Scientist: The target is the bacterial ribonuclease VapC: MIVVDSSVWIDYFTGKNSPGVEKLDSLLGEELLAIGDLILVEVLQGFRADKDFRQARKLLLSLTVVNMLDTTIALKSAANFRTLRKKGITVRKTIDAIIATYCIENKITLLHSDKDFHPFHKYLKLKSAVAGT

The starting nanobody, numbered sequentially along its chain, is: EVQLVESGGGLVQPGGSLRLSCAASGFIFRRAFLSWVRQAPGKGLEWIGEIFPSGWTNYNPSLKSLVTISRDNSKNTLYLQMNSLRAEDTATYYCTAGMERMGSSADGPDYWGQGTTVTVSS

Predicted complex (target, then binder):
């Protein structure tokens, strides 16, 4: 199972051709993709036009939807944030720590194009799909 | 420069089968929401179904047992398979394509083909 981060979904829906989007394109018909509930919020809030919003919602809900946050993940996310801070790394977004921790704890690969995830890969065993191999 | 060109229409006997094709160009086909719509003579438009970039399909419930929509992203082609054709299936068949735009206050454009005519007659 692969979770696709909002950084890649936003590039997809804005028409960009990036390595992350090319990987997403190859996965949409071939493998089981999952989208997190927190990622749904980040992506869908970016749609201003009602028809485009409804169509994007239908596409994203046709994937496997996972609930990313519960008490267990909240506690482990806070611990991971503190671990990185002790290494001199300040995680800029709480939501990124939650997404990364969910993927680490469930052994799920994260496809992203946001450099803010690199410390979780480097220090905390986050599996990242490498764009453009 | 977006083009959708339907083909495969023609005369077919009741009970027959037919596969329509829609060849596409001028847009990123694999990312498009694609659909089939038909219009019988003197009638309004009737939605047949749609296929998403994920491969997920949704059908008009009244037609679901008679039709199958598929896409081949390597050929930029959308298909409509129709079975057990009846006289009421006589219509002009159109393919449509749409793409979502994030951040724009206007909905993304919808594109239509010129249509292909299917006549079911004995």
């Amino acid at each position: 199972m692969i979770v696709v981060d909002s950084s890649v979904w936003i590039d997809y829906f804005t028409g960009k051709n990036s390595p992350g989007v090319e990987k997403l394109d190859s996965l949409l018909g071939e493998e089981l993709l999952a989208i997190g509930d927190l990622i749904l919020v980040e992506v869908l809030q970016g749609f201003r036009a009602d028809k485009d919003f409804r169509q994007a919602r239908k596409l994203l809900l046709s994937l496997t939807v996972v609930n990313m946050l519960d008490t267990t993940i909240a506690l482990k996310s806070a611990a991971n944030f503190r671990t990185l801070r002790k290494k001199g790394i300040t995680v800029r977004k709480t939501i990124d720590a939650i997404i990364a921790t969910y993927c680490i704890e469930n052994k799920i690969t994260l496809l992203h194009s946001d450099k803010d995830f690199h410390p979780f890969h480097k220090y905390l065993k986050l599996k990242s799909a490498v764009a453009g191999t | 420069e977006v083009q959708l060109v339907e083909s495969g229409g023609g005369l077919v006997q009741p009970g027959g089968s037919l596969r329509l094709s829609c060849a596409a160009s001028g847009f990123i086909f694999r990312r498009a929401f694609l659909s089939w719509v038909r219009q019988a003579p003197g009638k309004g438009l009737e939605w047949i179904g749609e296929i998403f970039p994920s491969g997920w399909t949704n059908y008009n419930p009244s037609l679901k047992s008679l039709v199958t929509i598929s896409r081949d992203n390597s050929k930029n082609t959308l298909y409509l398979q129709m079975n057990s054709l009846r006289a009421e299936d006589t219509a002009t068949y159109y393919c449509t394509a749409g793409m979502e735009r994030m951040g724009s206050s206007a909905d993304g454009p919808d594109y239509w083909g010129q249509g292909t005519t299917v006549t079911v007659s004995s």

Colleague: All structures and outcomes here are model predictions, untested by experiment.

Scientist: Binder S104, in CDR3, only grazes target R48 and A49. Would you expect S104D to destabilise the complex?

Colleague: Yes, it is likely destabilised. An acid near R48 might look attractive, but the variant has no reliable pose to explain the loss.

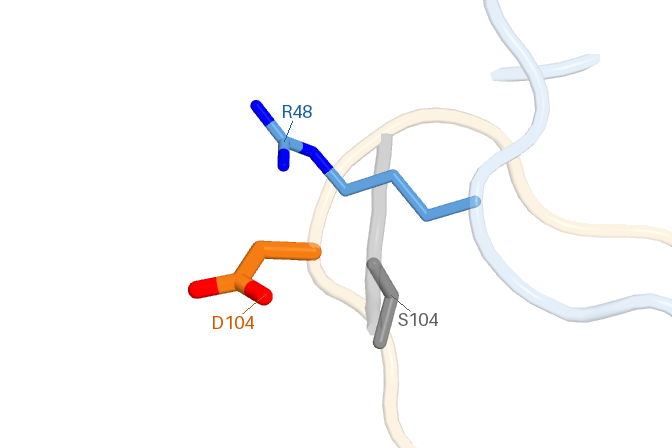
S104D near target R48, with the old side chain gray, the new one orange and target residues blue. Here and below, any dashes link polar atoms that lie close in one sampled model; the description keeps to bonds found in a majority of the models.

Scientist: Binder P53 rests against target L59, while I28 brushes target N17, and G103 brushes target G46 and R48. Can I28M, P53V and G103E together out-bind the start?

Colleague: No, that design is predicted to fall short. Its placement is uncertain, and no single change can be blamed.

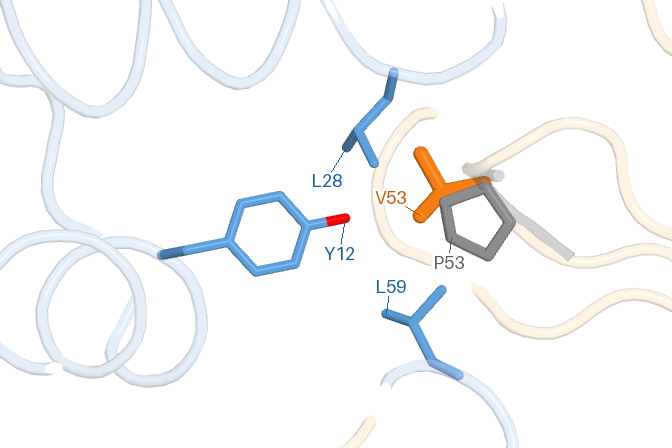
P53V with target Y12, L28 and L59.

Scientist: Binder D110 forms a salt bridge with target K51. How does binding shift, if at all, with D110S plus P53T and S104I?

Colleague: Predicted binding shifts sharply downward, with no dependable pose. Losing the charge pair or the proline's packing could contribute, but the effects are inseparable.

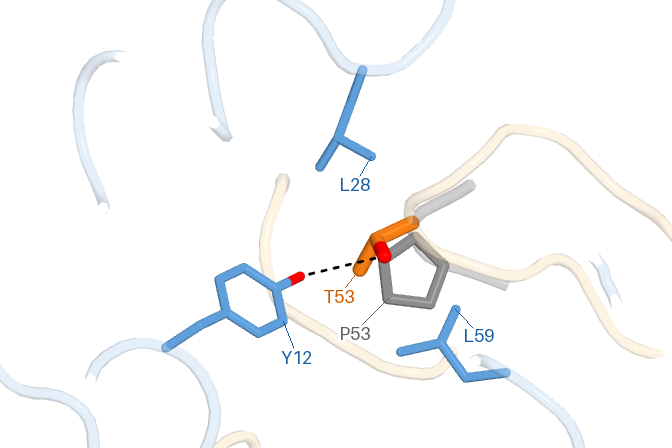
P53T with target Y12, L28 and L59.

Scientist: In CDR3, M102 nestles among target I10, F13, T14, V43, G46 and F47, with a backbone hydrogen bond to F13. Does the M102Y variant hold on more tightly?

Colleague: In the predictions, yes, and it becomes the working design. Tyrosine keeps most of the packing and trades the F13 bond for one to target V43's backbone. Binder S104 also gains a backbone bond to target A49. A ring with a polar tip plausibly suits a greasy pocket with an accessible backbone group.

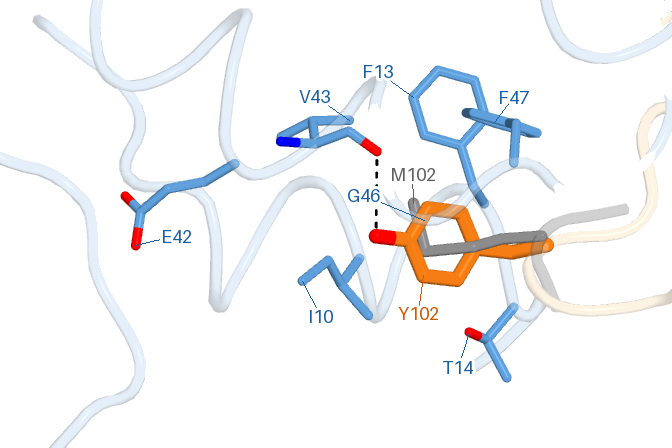
M102Y among target I10, F13, V43, G46 and F47.

Scientist: Binder F33 lies against target Q55 and L59, and binder F52 against K58 and L59. Binder D107 contacts target A49 and hydrogen-bonds to the K51 and D52 backbone. Would F33Q, F52D and D107R destabilise the complex?

Colleague: Yes, likely severely, and no clear pose emerges. Removing both rings from L59 may hurt, as may replacing a backbone-binding acid with arginine.

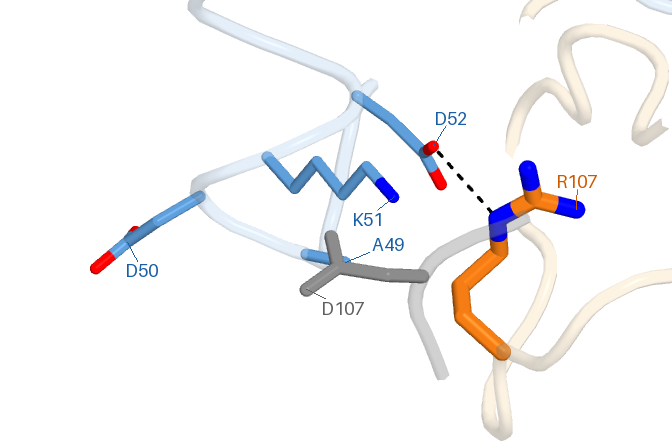
D107R beside target A49, D50, K51 and D52.

Scientist: Binder S54 hydrogen-bonds to target S62, Y102 fills its pocket, and S105 skims target R48 and A49. Can S54K, Y102W and S105T out-bind the working design?

Colleague: No, the design is predicted to fall far short and cannot be placed reliably. Tryptophan may be too bulky, though it isn't tested alone.

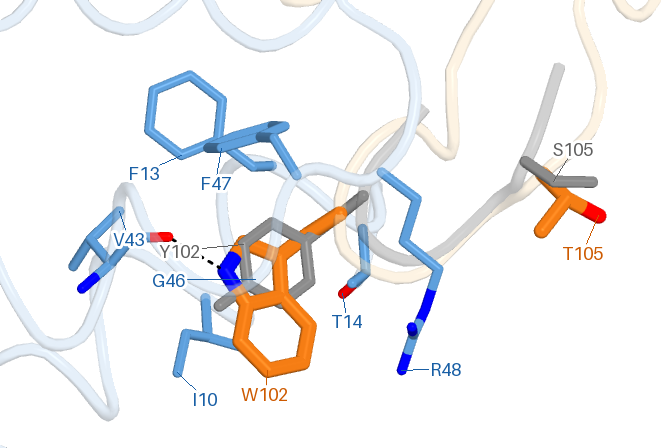
Y102W and S105T with target F13, V43, F47 and R48.

Scientist: How does binding shift with Y102F alone, given the tyrosine's bond to target V43?

Colleague: It is computed to drop steeply, leaving the pose unresolved. Only the hydroxyl is removed, which suggests that a ring here needs that hydrogen bond.

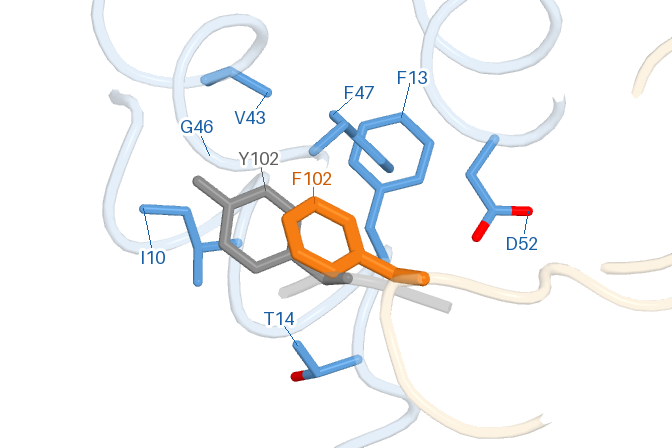
Y102F among target I10, F13, V43 and F47.

Scientist: Binder R101 and G108 both bond to target D52 through their backbones. With R101K and G108E, plus S54L beside target S62, is the hold tighter?

Colleague: Seemingly not; the predicted grip loosens greatly. Glycine may allow a loop shape that glutamate disfavors, but without a trustworthy structure or separate changes, that is conjecture.

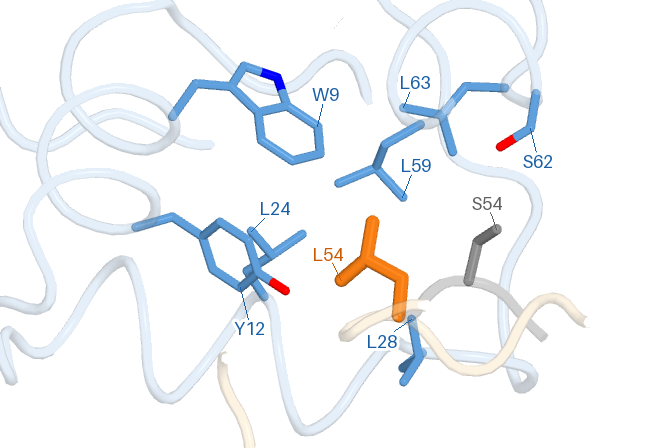
S54L near target L28, L59, S62 and L63.

Scientist: Would you expect P53L alone, replacing the CDR2 proline against target L59, to destabilise the complex?

Colleague: Yes, it likely does. Leucine keeps L59 and reaches target Y12, and binder G108 gains a bond to target K51, but binder S54 loses its bond to S62. Proline's rigidity may matter more than extra packing.

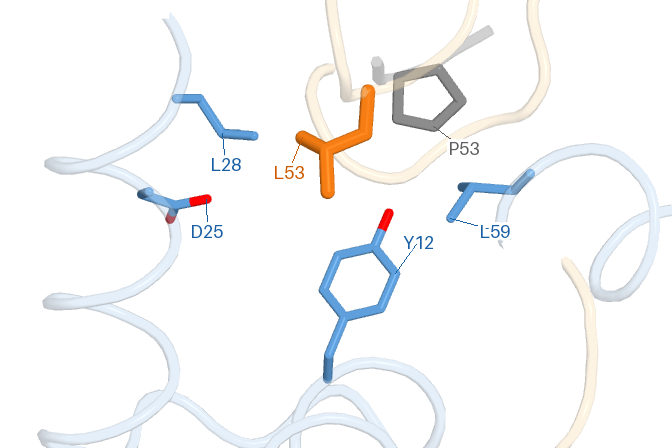
P53L with target Y12, D25, L28 and L59.

Scientist: Can Y102T, putting a smaller hydroxyl-bearing residue in the tyrosine's pocket, out-bind the working design?

Colleague: No, its predicted binding is far weaker, with no convincing pose. Threonine is probably too short to fill the pocket and reach target V43.

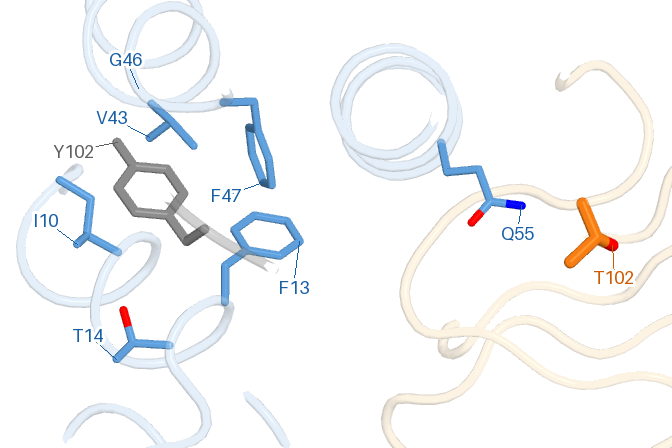
Y102T laid onto the earlier design's pose, among target I10, F13, V43 and F47.

Scientist: Binder R30 and D110 form salt bridges with target D25 and K51 respectively, and binder S104 bonds to A49's backbone. How does binding shift with R30Q, S104R and D110N?

Colleague: Predicted binding hardly shifts, so the working design stays. Q30 and N110 hydrogen-bond to the same partners, and R104 keeps the backbone bond. Neutral polar contacts appear adequate in this combination.

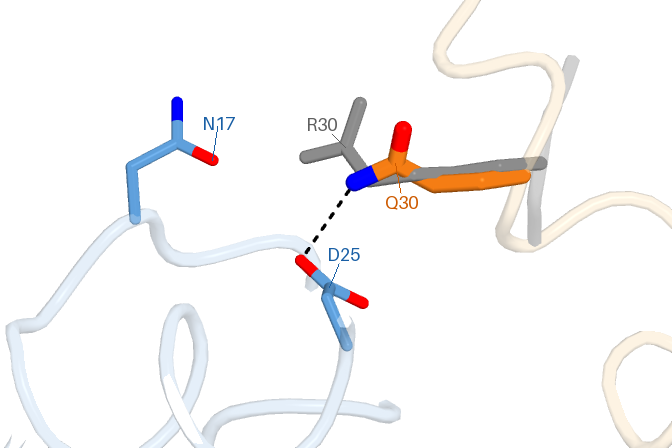
R30Q with target N17 and D25.

Scientist: In CDR3, E100 lies against target F47, D52 and Q55. Does the E100L variant hold on more tightly?

Colleague: Yes, much more tightly in the model, so E100L joins M102Y in the working design. Leucine keeps those contacts and adds target F13 and A56, while binder R30 gains a bond to target N17. It probably helps both by filling a hydrophobic patch and by removing a negative charge beside D52.

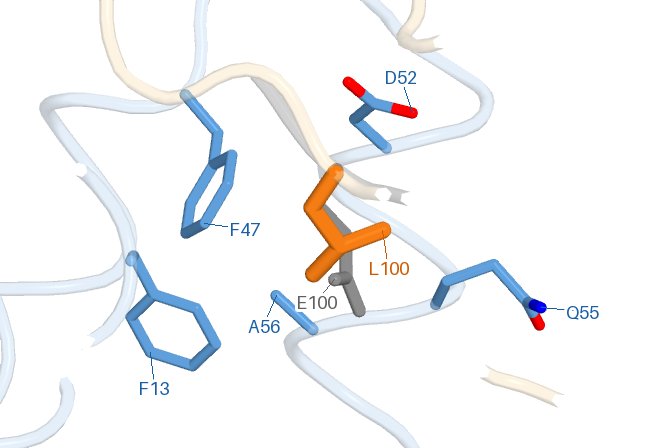
E100L among target F13, F47, D52, Q55 and A56.

Scientist: Binder F33 covers target Q55 and L59, E50 forms a salt bridge with target K58, and A106 grazes target A49 and D52. Would F33M, E50Q and A106V destabilise the complex?

Colleague: No, stability likely stays about the same, and the changes aren't kept. All three new residues make only glancing contact, binder R30 loses target N17, and binder L100 loses target Q55. The contacts don't explain the tie.

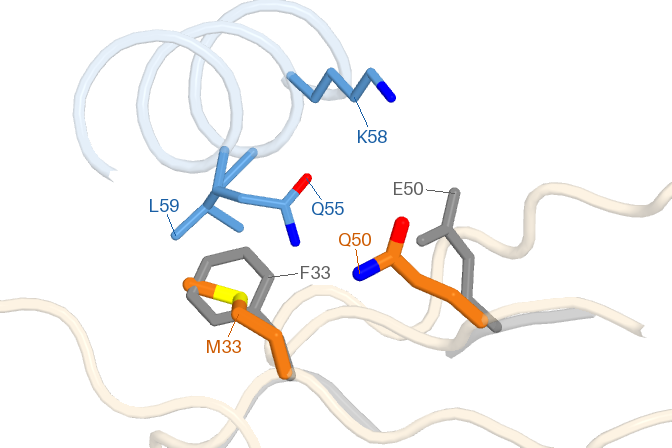
F33M and E50Q with target Q55, K58 and L59.

Scientist: Binder S104 now just brushes target R48 and A49. Can S104E out-bind the working design?

Colleague: No, it is predicted to tie, so serine stays. Glutamate remains at the fringe, with no salt bridge to R48.

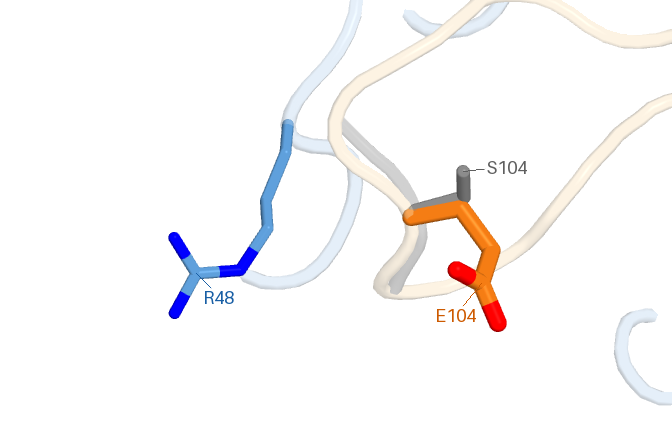
S104E near target R48.

Scientist: In CDR2, F52 leans on target K58 and L59, while S54 bonds to target S62 and W56 rests against it. How does binding shift with F52L, S54N and W56V?

Colleague: Predicted binding shifts upward, and all three enter the working design. L52 and V56 retain the rings' partners. N54 keeps the S62 bond and adds packing against target L28 and L59, and binder E50 now also lies against K58. Smaller neighbours may let the loop settle better, but the credit belongs to the set.

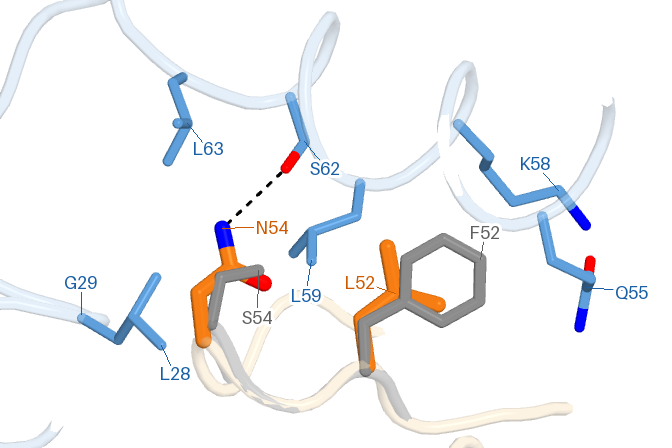
S54N and F52L with target L28, K58, L59 and S62.

Scientist: Binder F33 still covers target Q55 and L59, S104 skims target R48, and D107 holds the target's K51 and D52 backbone. Do F33Q, S104D and D107S tighten the hold?

Colleague: Seemingly not; the modelled grip loosens. Q33 bonds to Q55 but leaves L59, D104 stays peripheral, and S107 touches K51 without the backbone bonds. Those losses probably outweigh new contacts from binder N54 to target L63 and binder G108 to K51.

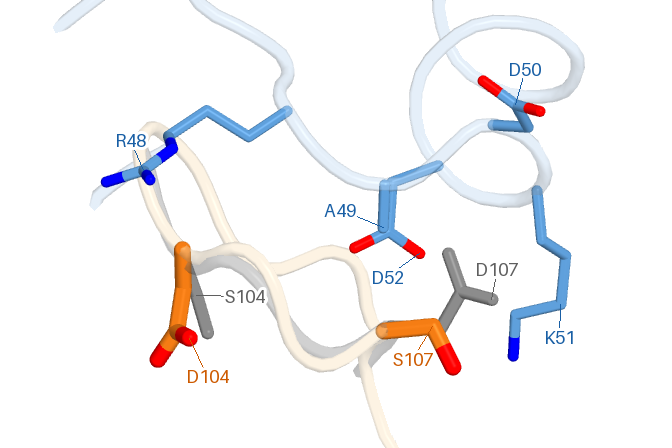
D107S and S104D with target R48, A49, K51 and D52.

Scientist: Which design ranks best overall?

Colleague: The one carrying F52L, S54N, W56V, E100L and M102Y, predicted to bind far better than the start: EVQLVESGGGLVQPGGSLRLSCAASGFIFRRAFLSWVRQAPGKGLEWIGEILPNGVTNYNPSLKSLVTISRDNSKNTLYLQMNSLRAEDTATYYCTAGMLRYGSSADGPDYWGQGTTVTVSS

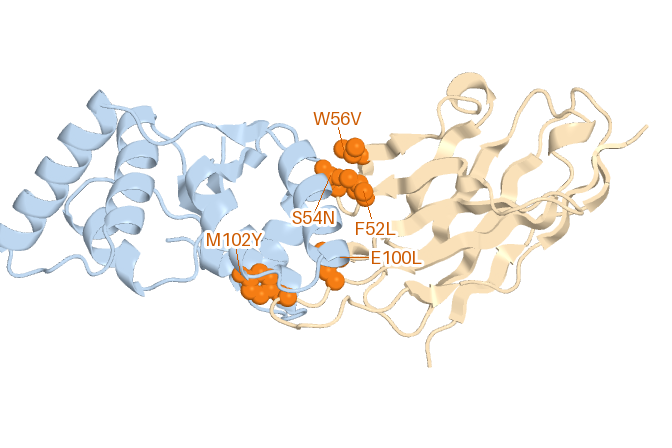
The whole final complex, target pale blue and binder pale orange, with side chains that differ from the start as orange spheres.

Scientist: What does this target want from a binder?

Colleague: The predictions favor a CDR3 that fills the hydrophobic region around target F13 and F47, with leucine rather than an acid at binder position 100, and tyrosine at 102 bonding to target V43's backbone. Around target L59 and S62, they favor binder P53 with L52, N54 and V56 as a set. Keeping binder D107 and G108 against target D52 looks prudent, though that evidence comes from combined changes. Binder R31 links to target Y12, K16, N17 and D25, but is never varied.

The salt bridges from binder positions 30, 50 and 110 appear more negotiable, and added charge at 104 shows no predicted benefit. The predictions argue most clearly against removing the hydroxyl or ring at 102, and also against leucine at 53 and aspartate at 104.